Engineer: The target is 2-C-methyl-D-erythritol 2,4-cyclodiphosphate synthase from Babesia: MTAAILSHIIAILVVYNSNRAYLGVNCFRLSPGPGNGSAYAHHSRVLYSASEDTRTACRHRVGLGYDLHRLVGPGNGGKIFKLGGVFVENSNVFVLGHSDGDAVLHAVADAVLGAVGRGDIGEHFSDLDSTHEDLDSRAILEFALAEASRLGYRPCSVDLNIILQRPRLGRELKRRICESVGSLLGSGVCVNVKAKTNEGLDALGRGEAIACQSVALLEHV

The starting minibinder is: MSESEKELLKIEEALLELLEDFEEEDDEEKKEFILSLLYFVAYLIEVSGPDPGQLKRLYNLLEEFKNEFKGSSDPRRWRKLFIRFVSELSKIR

Predicted complex (target, then binder):
């Protein structure tokens, strides 16, 4: 298993670098795709899985994700409000944090990592504050997807609760979030978004925070 | 040889050195971290098709990581450097 993973990594890099074939493996994995999502469509051609070599393995895995961010008004140090890679236009709401604060992408990444037994976002990115990096949440999700792919899994279904008292998410914004998250996860992934308030209760109901919950179903490839 | 090809050869050499260190490594946590890094680098090169300047920046980050990895057994230093690495790779877009 470790040797097969190493051979796969070397083959990807060697093939992209001038069609070198000194490792004797298929080269098409490193070809520039028509878009960012097409890379995951190629994972199924290289057979590997830590869980599938000689025993029955789960064909599907489920992960649960959760993220919460503090919200502030204009001029209080917050970042432009973004959900699932989509800017929330005409909001008076900003997100505090050292990353770009996208609770949707964080919750999805958290769910994907959980599904493949690779812990949570915090285990990989807990030192973000001490590094002073302004990290793009898309890169966090891409890391989680790369980890899932390395272990032989891809997302097939994602369901989301977005818990936000104000502004209310309209039908069009929810559709754009579904499309944006779906494009990041790859072709054929079903994404659903549900918008919730907290009924005016607690910090979420007072508009002081946003939370996102995610469930991700992954399939073995 | 194009400028992109020159930078890719340097990246390939750096990754092969990391794989050599991986085979000699007994620490399973450290080995898992190396695999995650190598796969993520390969993934990003494939999907982003970086230009020569971006490839040079990636190479410099890989060299920094390789040197820190040899010089440290502290997982917190690896995670901090990893976060910087992911941050720089997200800019390649």
């Amino acid at each position: 298993m470790t040797a097969a993973i190493l051979s796969h990594i070397i083959a990807i890099l060697v093939v992209y670098n001038s069609n070198r074939a000194y490792l004797g493996v298929n080269c098409f994995r490193l070809s520039p795709g028509p878009g960012n999502g097409s890379a995951y469509a190629h994972h199924s051609r290289v057979l590997y899985s830590a869980s599938e070599d000689t025993r029955t393995a789960c064909r599907h895995r489920v992960g649960l994700g959760y993220d919460l961010h503090r919200l502030v008004g204009p001029g209080n140090g917050g970042k432009i409000f973004k959900l699932g890679g989509v800017f929330v236009e005409n909001s008076n709401v900003f997100v505090l944090g050292h990353s770009d604060g996208d609770a949707v992408l964080h919750a999805v990444a958290d769910a994907v990592l959980g599904a493949v037994g690779r812990g949570d976002i915090g285990e990989h990115f807990s030192d973000l504050d001490s590094t002073h990096e302004d990290l793009d949440s898309r890169a966090i999700l891409e890391f989680a997807l790369a980890e899932a792919s390395r272990l032989g899994y891809r997302p097939c279904s994602v369901d989301l609760n977005i818990i936000l008292q104000r502004p209310r998410l309209g039908r069009e914004l929810k559709r754009r979030i579904c499309e944006s998250v779906g494009s990041l996860l790859g072709s054929g992934v079903c994404v659903n978004v549900k918008a919730k308030t907290n009924e005016g209760l607690d910090a979420l109901g007072r508009g002081e925070a946003i939370a996102c919950q995610s469930v991700a179903l992954l399939e073995h490839v | 040889m194009s400028e992109s090809e020159k930078e890719l050869l340097k990246i390939e050499e750096a990754l092969l050195e990391l794989l050599e260190d991986f085979e000699e490594e007994d620490d399973e946590e450290k080995k898992e971290f190396i695999l995650s890094l190598l796969y993520f680098v390969a993934y990003l090169i494939e999907v982003s098709g970086p230009d020569p300047g971006q490839l040079k920046r990636l190479y410099n980050l890989l060299e920094e990581f390789k040197n820190e990895f040899k010089g440290s057994s502290d997982p917190r230093r690896w995670r901090k450097l990893f976060i910087r690495f992911v941050s720089e790779l997200s800019k390649i877009r």

Analyst: All structures and binding outcomes here are computed predictions, not measurements.

Engineer: Would the binder substitutions Glu12→Gln, Leu15→Ala, Phe40→Trp and Val47→Tyr help or hurt the interaction?

Analyst: Hurt, by prediction, so the starting design remains the incumbent, our best so far. Of these four, only Phe40 starts with steady contacts, against target Glu142 and Phe143. Tryptophan may crowd that spot, but the mutant cannot be placed reliably, and no single substitution can be blamed.

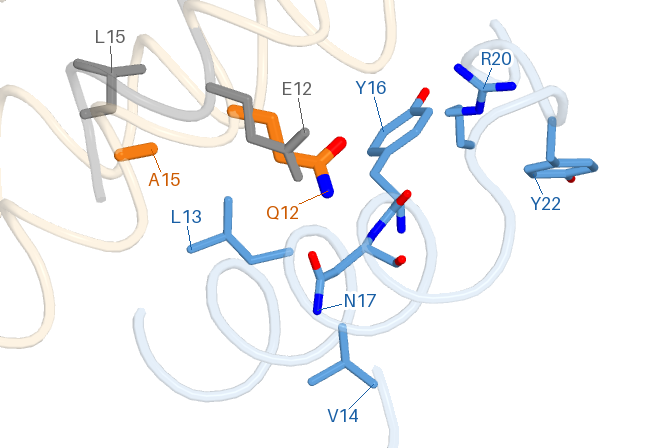
Glu12→Gln and Leu15→Ala, with old side chains gray, new ones orange, and target residues including Leu13, Tyr16 and Asn17 blue. The close-ups each come from a single predicted structure, whose polar contacts are dashed; the text follows the consensus of the predictions, so the two can differ.

Engineer: Would Leu9→Phe with Phe40→Arg tighten or loosen the grip?

Analyst: Loosen it, the predictions say. Binder Leu9 has no consistent partner, while arginine replaces the ring resting on target Phe143. Losing that aromatic packing could matter, though the mutant's position is uncertain.

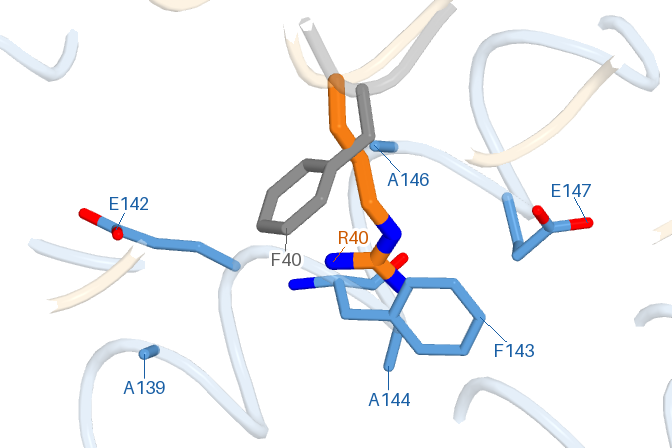
Phe40→Arg, overlaid on the earlier pose, with target Glu142 and Phe143.

Engineer: Does the Arg79→Glu, Val86→Met mutant lose affinity?

Analyst: Yes, predicted affinity falls, and no dependable arrangement emerges. Binder Arg79 grazes target Glu123 and Asp127, which might repel a glutamate. Binder Val86 sits against target Phe125 and Leu135, where a longer methionine may fit poorly.

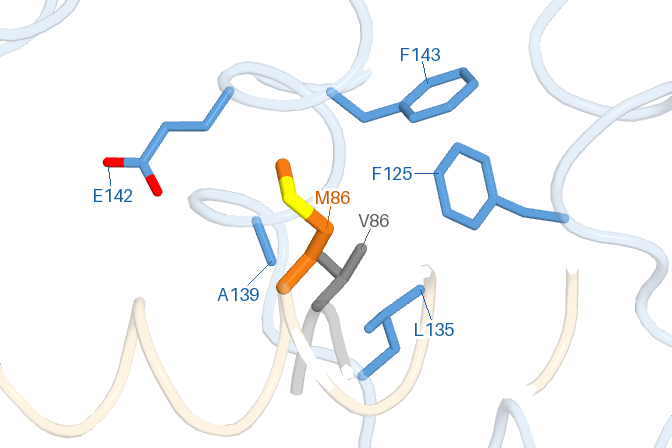
Val86→Met with target Phe125, Leu135 and Phe143.

Engineer: Is the Glu32→Trp, Ser90→Arg mutant a weaker or stronger partner?

Analyst: Weaker, as modelled, with its placement unresolved. Tryptophan cannot keep binder Glu32's salt bridges to target Arg118 and Arg150, a plausible cost. Binder Ser90 only brushes target Asp136 and Ala139, and arginine may be too bulky there.

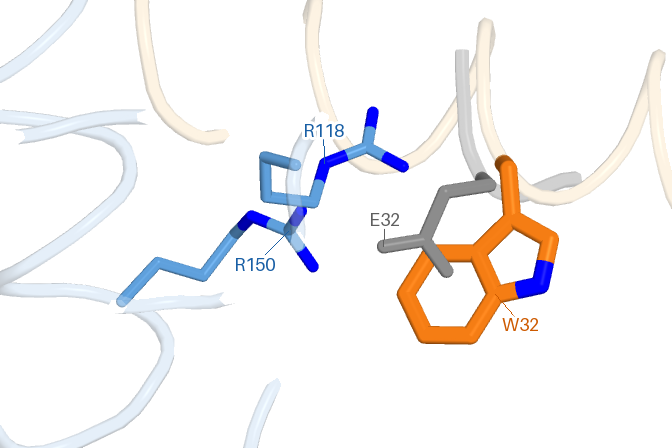
Glu32→Trp, overlaid on the earlier pose, with target Arg118 and Arg150.

Engineer: How's binding affected by Glu12→Leu with Ala42→Met?

Analyst: Negatively, in the prediction. Binder Glu12 lacks a steady contact, and Ala42 only skims target Leu13 and Leu30. With no trustworthy pose for the mutant, the contacts don't explain the loss.

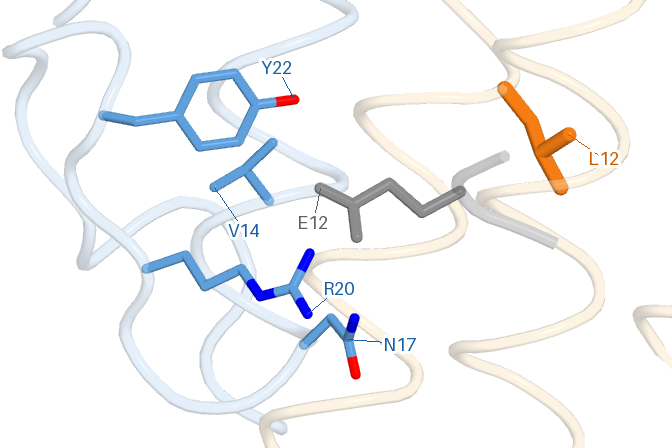
Glu12→Leu, overlaid on the earlier pose, with target Val14, Asn17 and Arg20.

Engineer: Would Glu12→Tyr with Arg79→Tyr help or hurt?

Analyst: The pair is expected to hurt. Tyrosine at binder position 79 removes a positive charge near target Glu123 and Asp127, perhaps sacrificing some attraction. Where either ring settles is unclear.

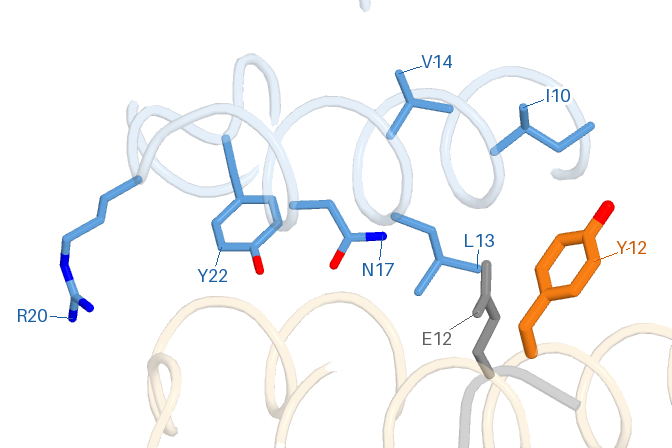
Glu12→Tyr with target Leu13, Val14 and Asn17.

Engineer: Would Ala42→Glu with Arg93→Gln tighten or loosen the grip?

Analyst: Loosen it, as computed, leaving no convincing pose. Glutamate brings charge toward the target's nonpolar Leu13 and Leu30. Glutamine gives up binder Arg93's salt bridge to target Glu142, though it also removes a like charge near target Arg138. Either substitution could be responsible.

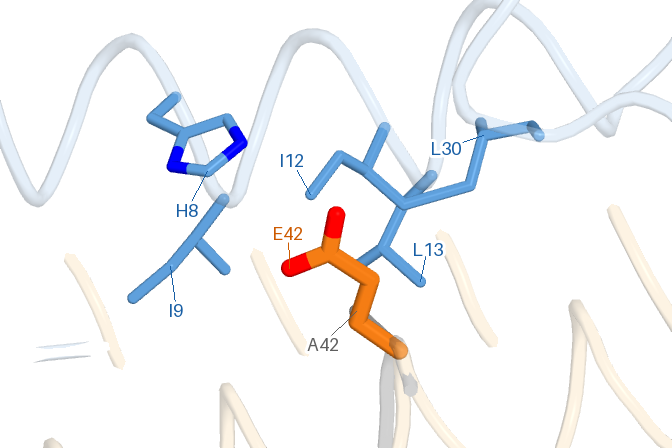
Ala42→Glu, overlaid on the earlier pose, with target Ile9, Leu13 and Leu30.

Engineer: Does the Glu32→Tyr, Phe40→Tyr mutant lose affinity?

Analyst: Yes, it is predicted to, so the starting design stays the incumbent. The binder loses the acid paired with target Arg118 and Arg150, and adds a hydroxyl to the ring against target Phe143. Lost charge pairing may contribute, but the new geometry is unreliable.

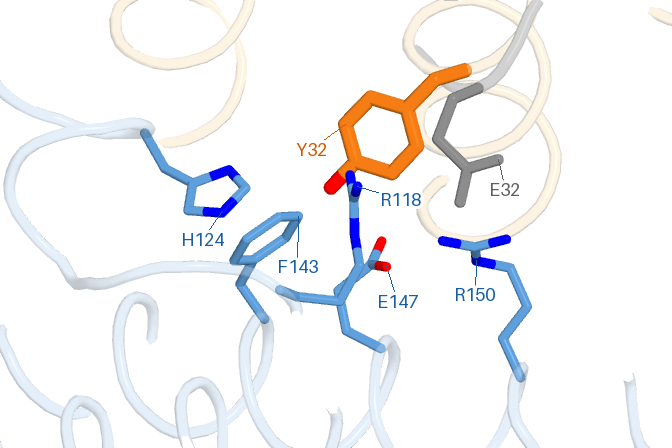
Glu32→Tyr, overlaid on the earlier pose, with target Arg118, Glu147 and Arg150.

Engineer: Is the Glu5→Asn, Leu15→Met mutant a weaker or stronger partner?

Analyst: Stronger, it appears from the prediction, and both substitutions carry forward. Neither position in the binder's first helix had a steady contact before. Now Asn5 hydrogen-bonds to target Thr2, including its backbone, and lies against target Met1 and Ile5. Binder Met15 reaches target Ile9 and Leu13, a greasy surface that plausibly suits its flexible chain. The two effects can't be separated.

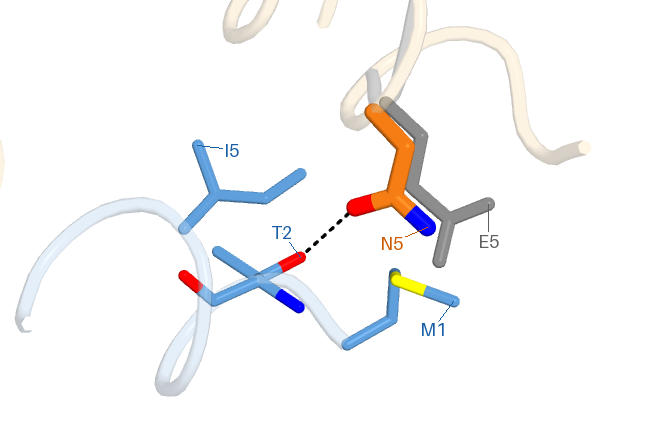
Glu5→Asn, with the old binder overlaid on the new pose, beside target Met1, Thr2 and Ile5.

Engineer: How's binding affected by Leu16→Met with Tyr39→Ala?

Analyst: Positively, as modelled, making this the incumbent. Binder Met16 touches target Ile12 just as leucine does. Ala39 keeps the tyrosine's contact with target Arg150 but drops target Ser149. Nearby, binder Tyr43 gains packing against target Glu142, while binder Ser36 loses its hydrogen bond to target Arg150. Removing a large ring may let the second helix seat differently, though methionine could also contribute.

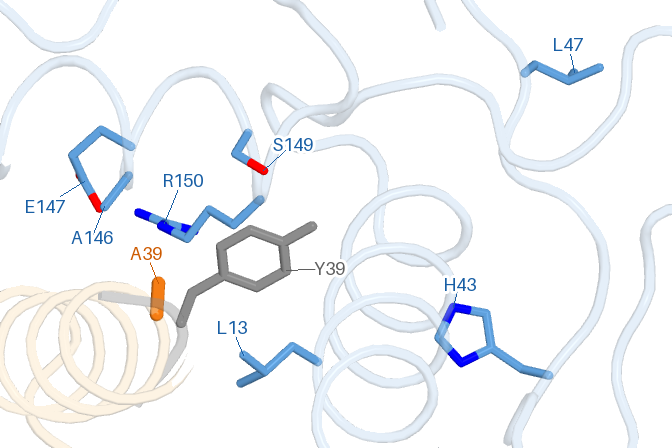
Tyr39→Ala with target Ala146, Ser149 and Arg150.

Engineer: Would Glu12→Lys, Glu32→Asp, Phe82→Arg and Ser87→Asn help or hurt?

Analyst: Help, by prediction, and all four join the incumbent. Lys12 stays against target His8, trading a hydrogen bond there for contact with target Ile9. The shorter Asp32 keeps salt bridges to target Arg118 and Arg150 but loses one to target Arg20. Arg82 retains packing against target Phe143 and adds a hydrogen bond to target His124. Asn87 preserves the hydrogen bond to target Glu133 and reaches target Leu135. Lysine and arginine may suit these mixed surfaces because their long stems can pack like nonpolar chains, but the credit belongs to the group.

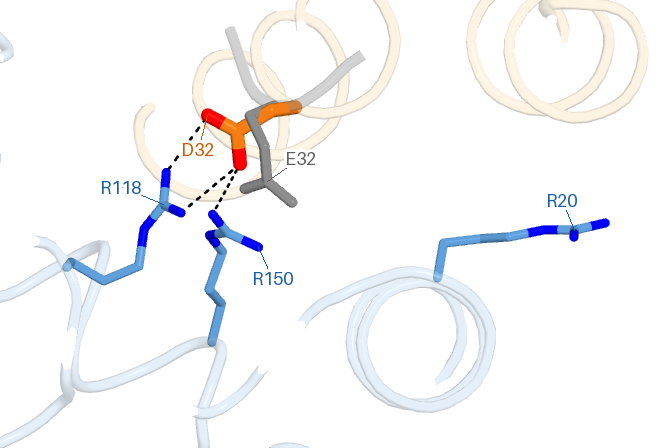
Glu32→Asp with target Arg20, Arg118 and Arg150.

Engineer: Would Asn5→Glu with Leu81→Ala tighten or loosen the grip?

Analyst: Loosen it, in the model, so neither is kept. Glu5 still meets target Met1, Ile5 and the Thr2 backbone, with packing replacing asparagine's other hydrogen bond to that threonine. Binder position 81 has no steady target contact either way, but alanine might weaken the binder's own packing. Binder Leu19 and Val86 also lose touch with target Ile12 and Ala139, respectively.

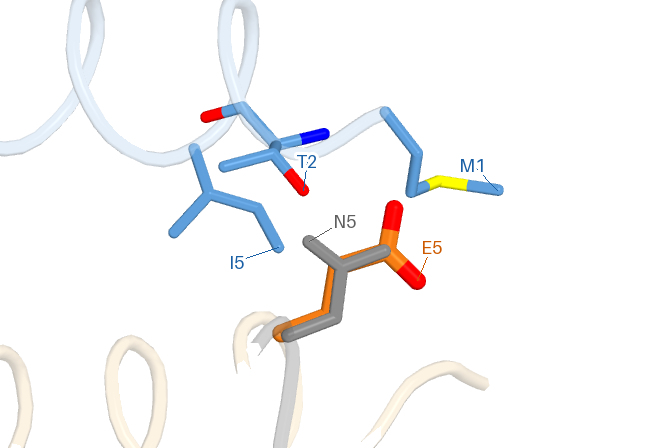
Asn5→Glu with target Met1, Thr2 and Ile5.

Engineer: Does the Ala39→Leu, Lys80→Gln mutant lose affinity?

Analyst: Yes, predicted affinity drops sharply, and the incumbent stands. Leu39 reaches target Leu13 and Asn17 as well as Arg150. Gln80 turns glancing contacts into a hydrogen bond to target Ser130 and packing against target Thr131. However, binder Asn5 loses target Met1 and a hydrogen bond to target Thr2, while binder Lys12 stops packing against target His8. The local gains may come at the first helix's expense.

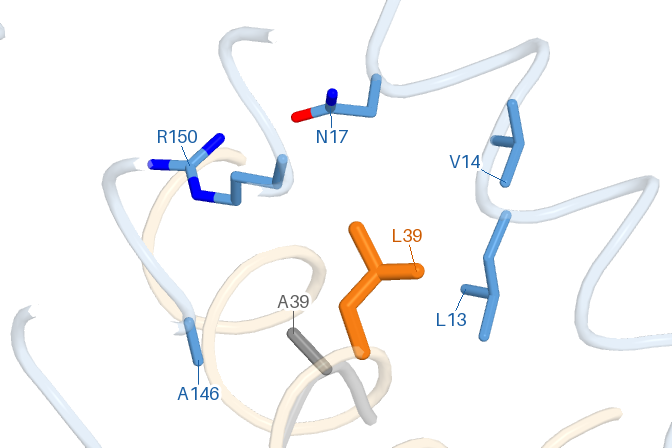
Ala39→Leu with target Leu13, Asn17 and Arg150.

Engineer: Is the Asn5→Glu, Leu35→Ile mutant a weaker or stronger partner?

Analyst: Stronger, as computed, and it becomes the incumbent. Binder position 35 switches from target Asn17 to Arg150, whose long stem can support a branched nonpolar chain, although binder Asp32 loses its salt bridge to that arginine. Glu5 makes the same contacts as it does alongside Leu81→Ala, which suggests the accompanying substitutions account for the opposite outcomes.

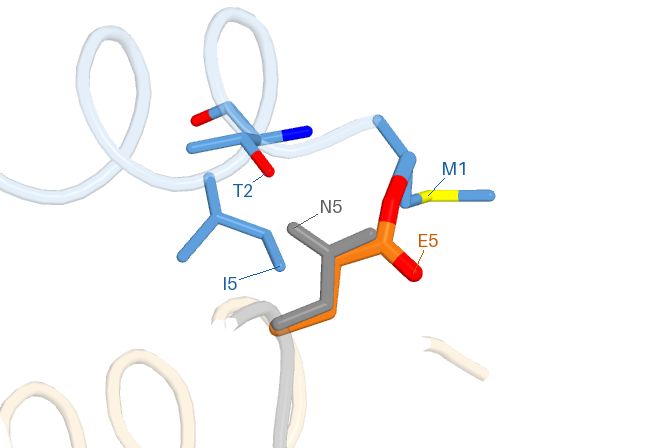
Asn5→Glu beside target Met1, Thr2 and Ile5.

Engineer: How's binding affected by Arg76→Tyr with Glu88→His?

Analyst: Very negatively, in the prediction, so both are dropped. Binder Arg76 grazes target Asp127, whereas tyrosine brushes target Ser130, and neither residue at binder position 88 has a steady partner. The binder shifts, bringing its Leu89 against target Ala139 and Glu142 while its Glu5 loses packing against target Thr2 and Ile5. Altered charge may play a part, but the local contacts don't explain so large a loss.

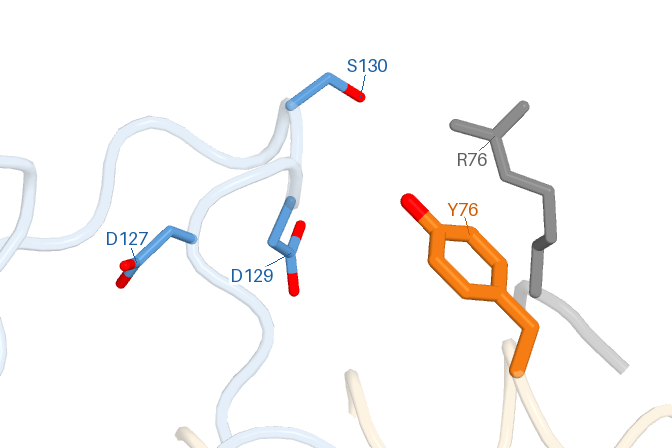
Arg76→Tyr with target Asp127, Asp129 and Ser130.

Engineer: Which design comes out best overall?

Analyst: The incumbent, which has a confidently modelled interface and is predicted to bind far better than the start. It carries Glu12→Lys, Leu15→Met, Leu16→Met, Glu32→Asp, Leu35→Ile, Tyr39→Ala, Phe82→Arg and Ser87→Asn, with position 5 back at glutamate.

Its sequence is: MSESEKELLKIKEAMMELLEDFEEEDDEEKKDFIISLLAFVAYLIEVSGPDPGQLKRLYNLLEEFKNEFKGSSDPRRWRKLRIRFVNELSKIR

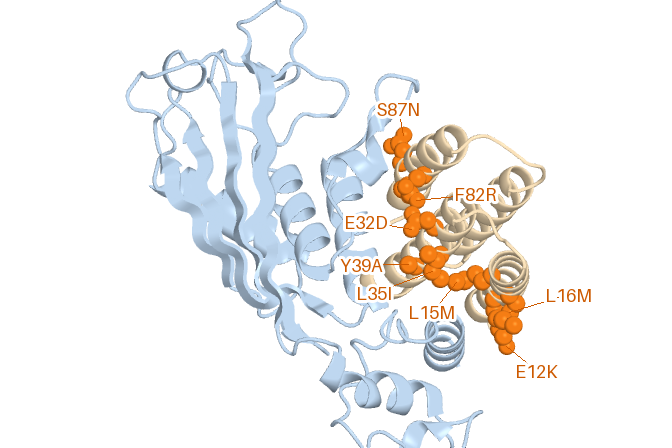
The final complex, with the target pale blue, the binder pale orange and side chains that differ from the start as orange spheres.

Engineer: What does this target want from a binder?

Analyst: The predictions favor contact from three binder helices, although the evidence comes from grouped substitutions. On the first, nonpolar Leu8, Leu9, Met15, Met16 and Leu19 cover target Ile5, Ile9, Ile12 and Tyr16. Binder Lys12 meets target His8, and glutamate or asparagine at binder position 5 hydrogen-bonds to the target's Thr2 backbone.

On the second, they favor an acid at 32 for target Arg118, Ile35 and a small Ala39 against target Arg150, and Ser36 hydrogen-bonding to target Glu147. The binder's aromatic Phe40 and Tyr43 cover the area around target Glu142.

On the fourth, they favor branched, nonpolar Ile83 and Val86 against target Phe125, Arg79 paired with target Asp127, Arg82 by target His124 and Phe143, and a hydrogen-bonding residue at 87 for target Glu133. The binder's terminal Arg93 pairs with target Glu142.

They discourage combinations that remove the binder's acid at 32 or its arginines at 76, 79 or 93, replace Phe40, enlarge Ala39, Ala42 or Val86, or trim Leu81. New contacts appear to be a poor trade when the first helix loses some of its hold on the target's N-terminus.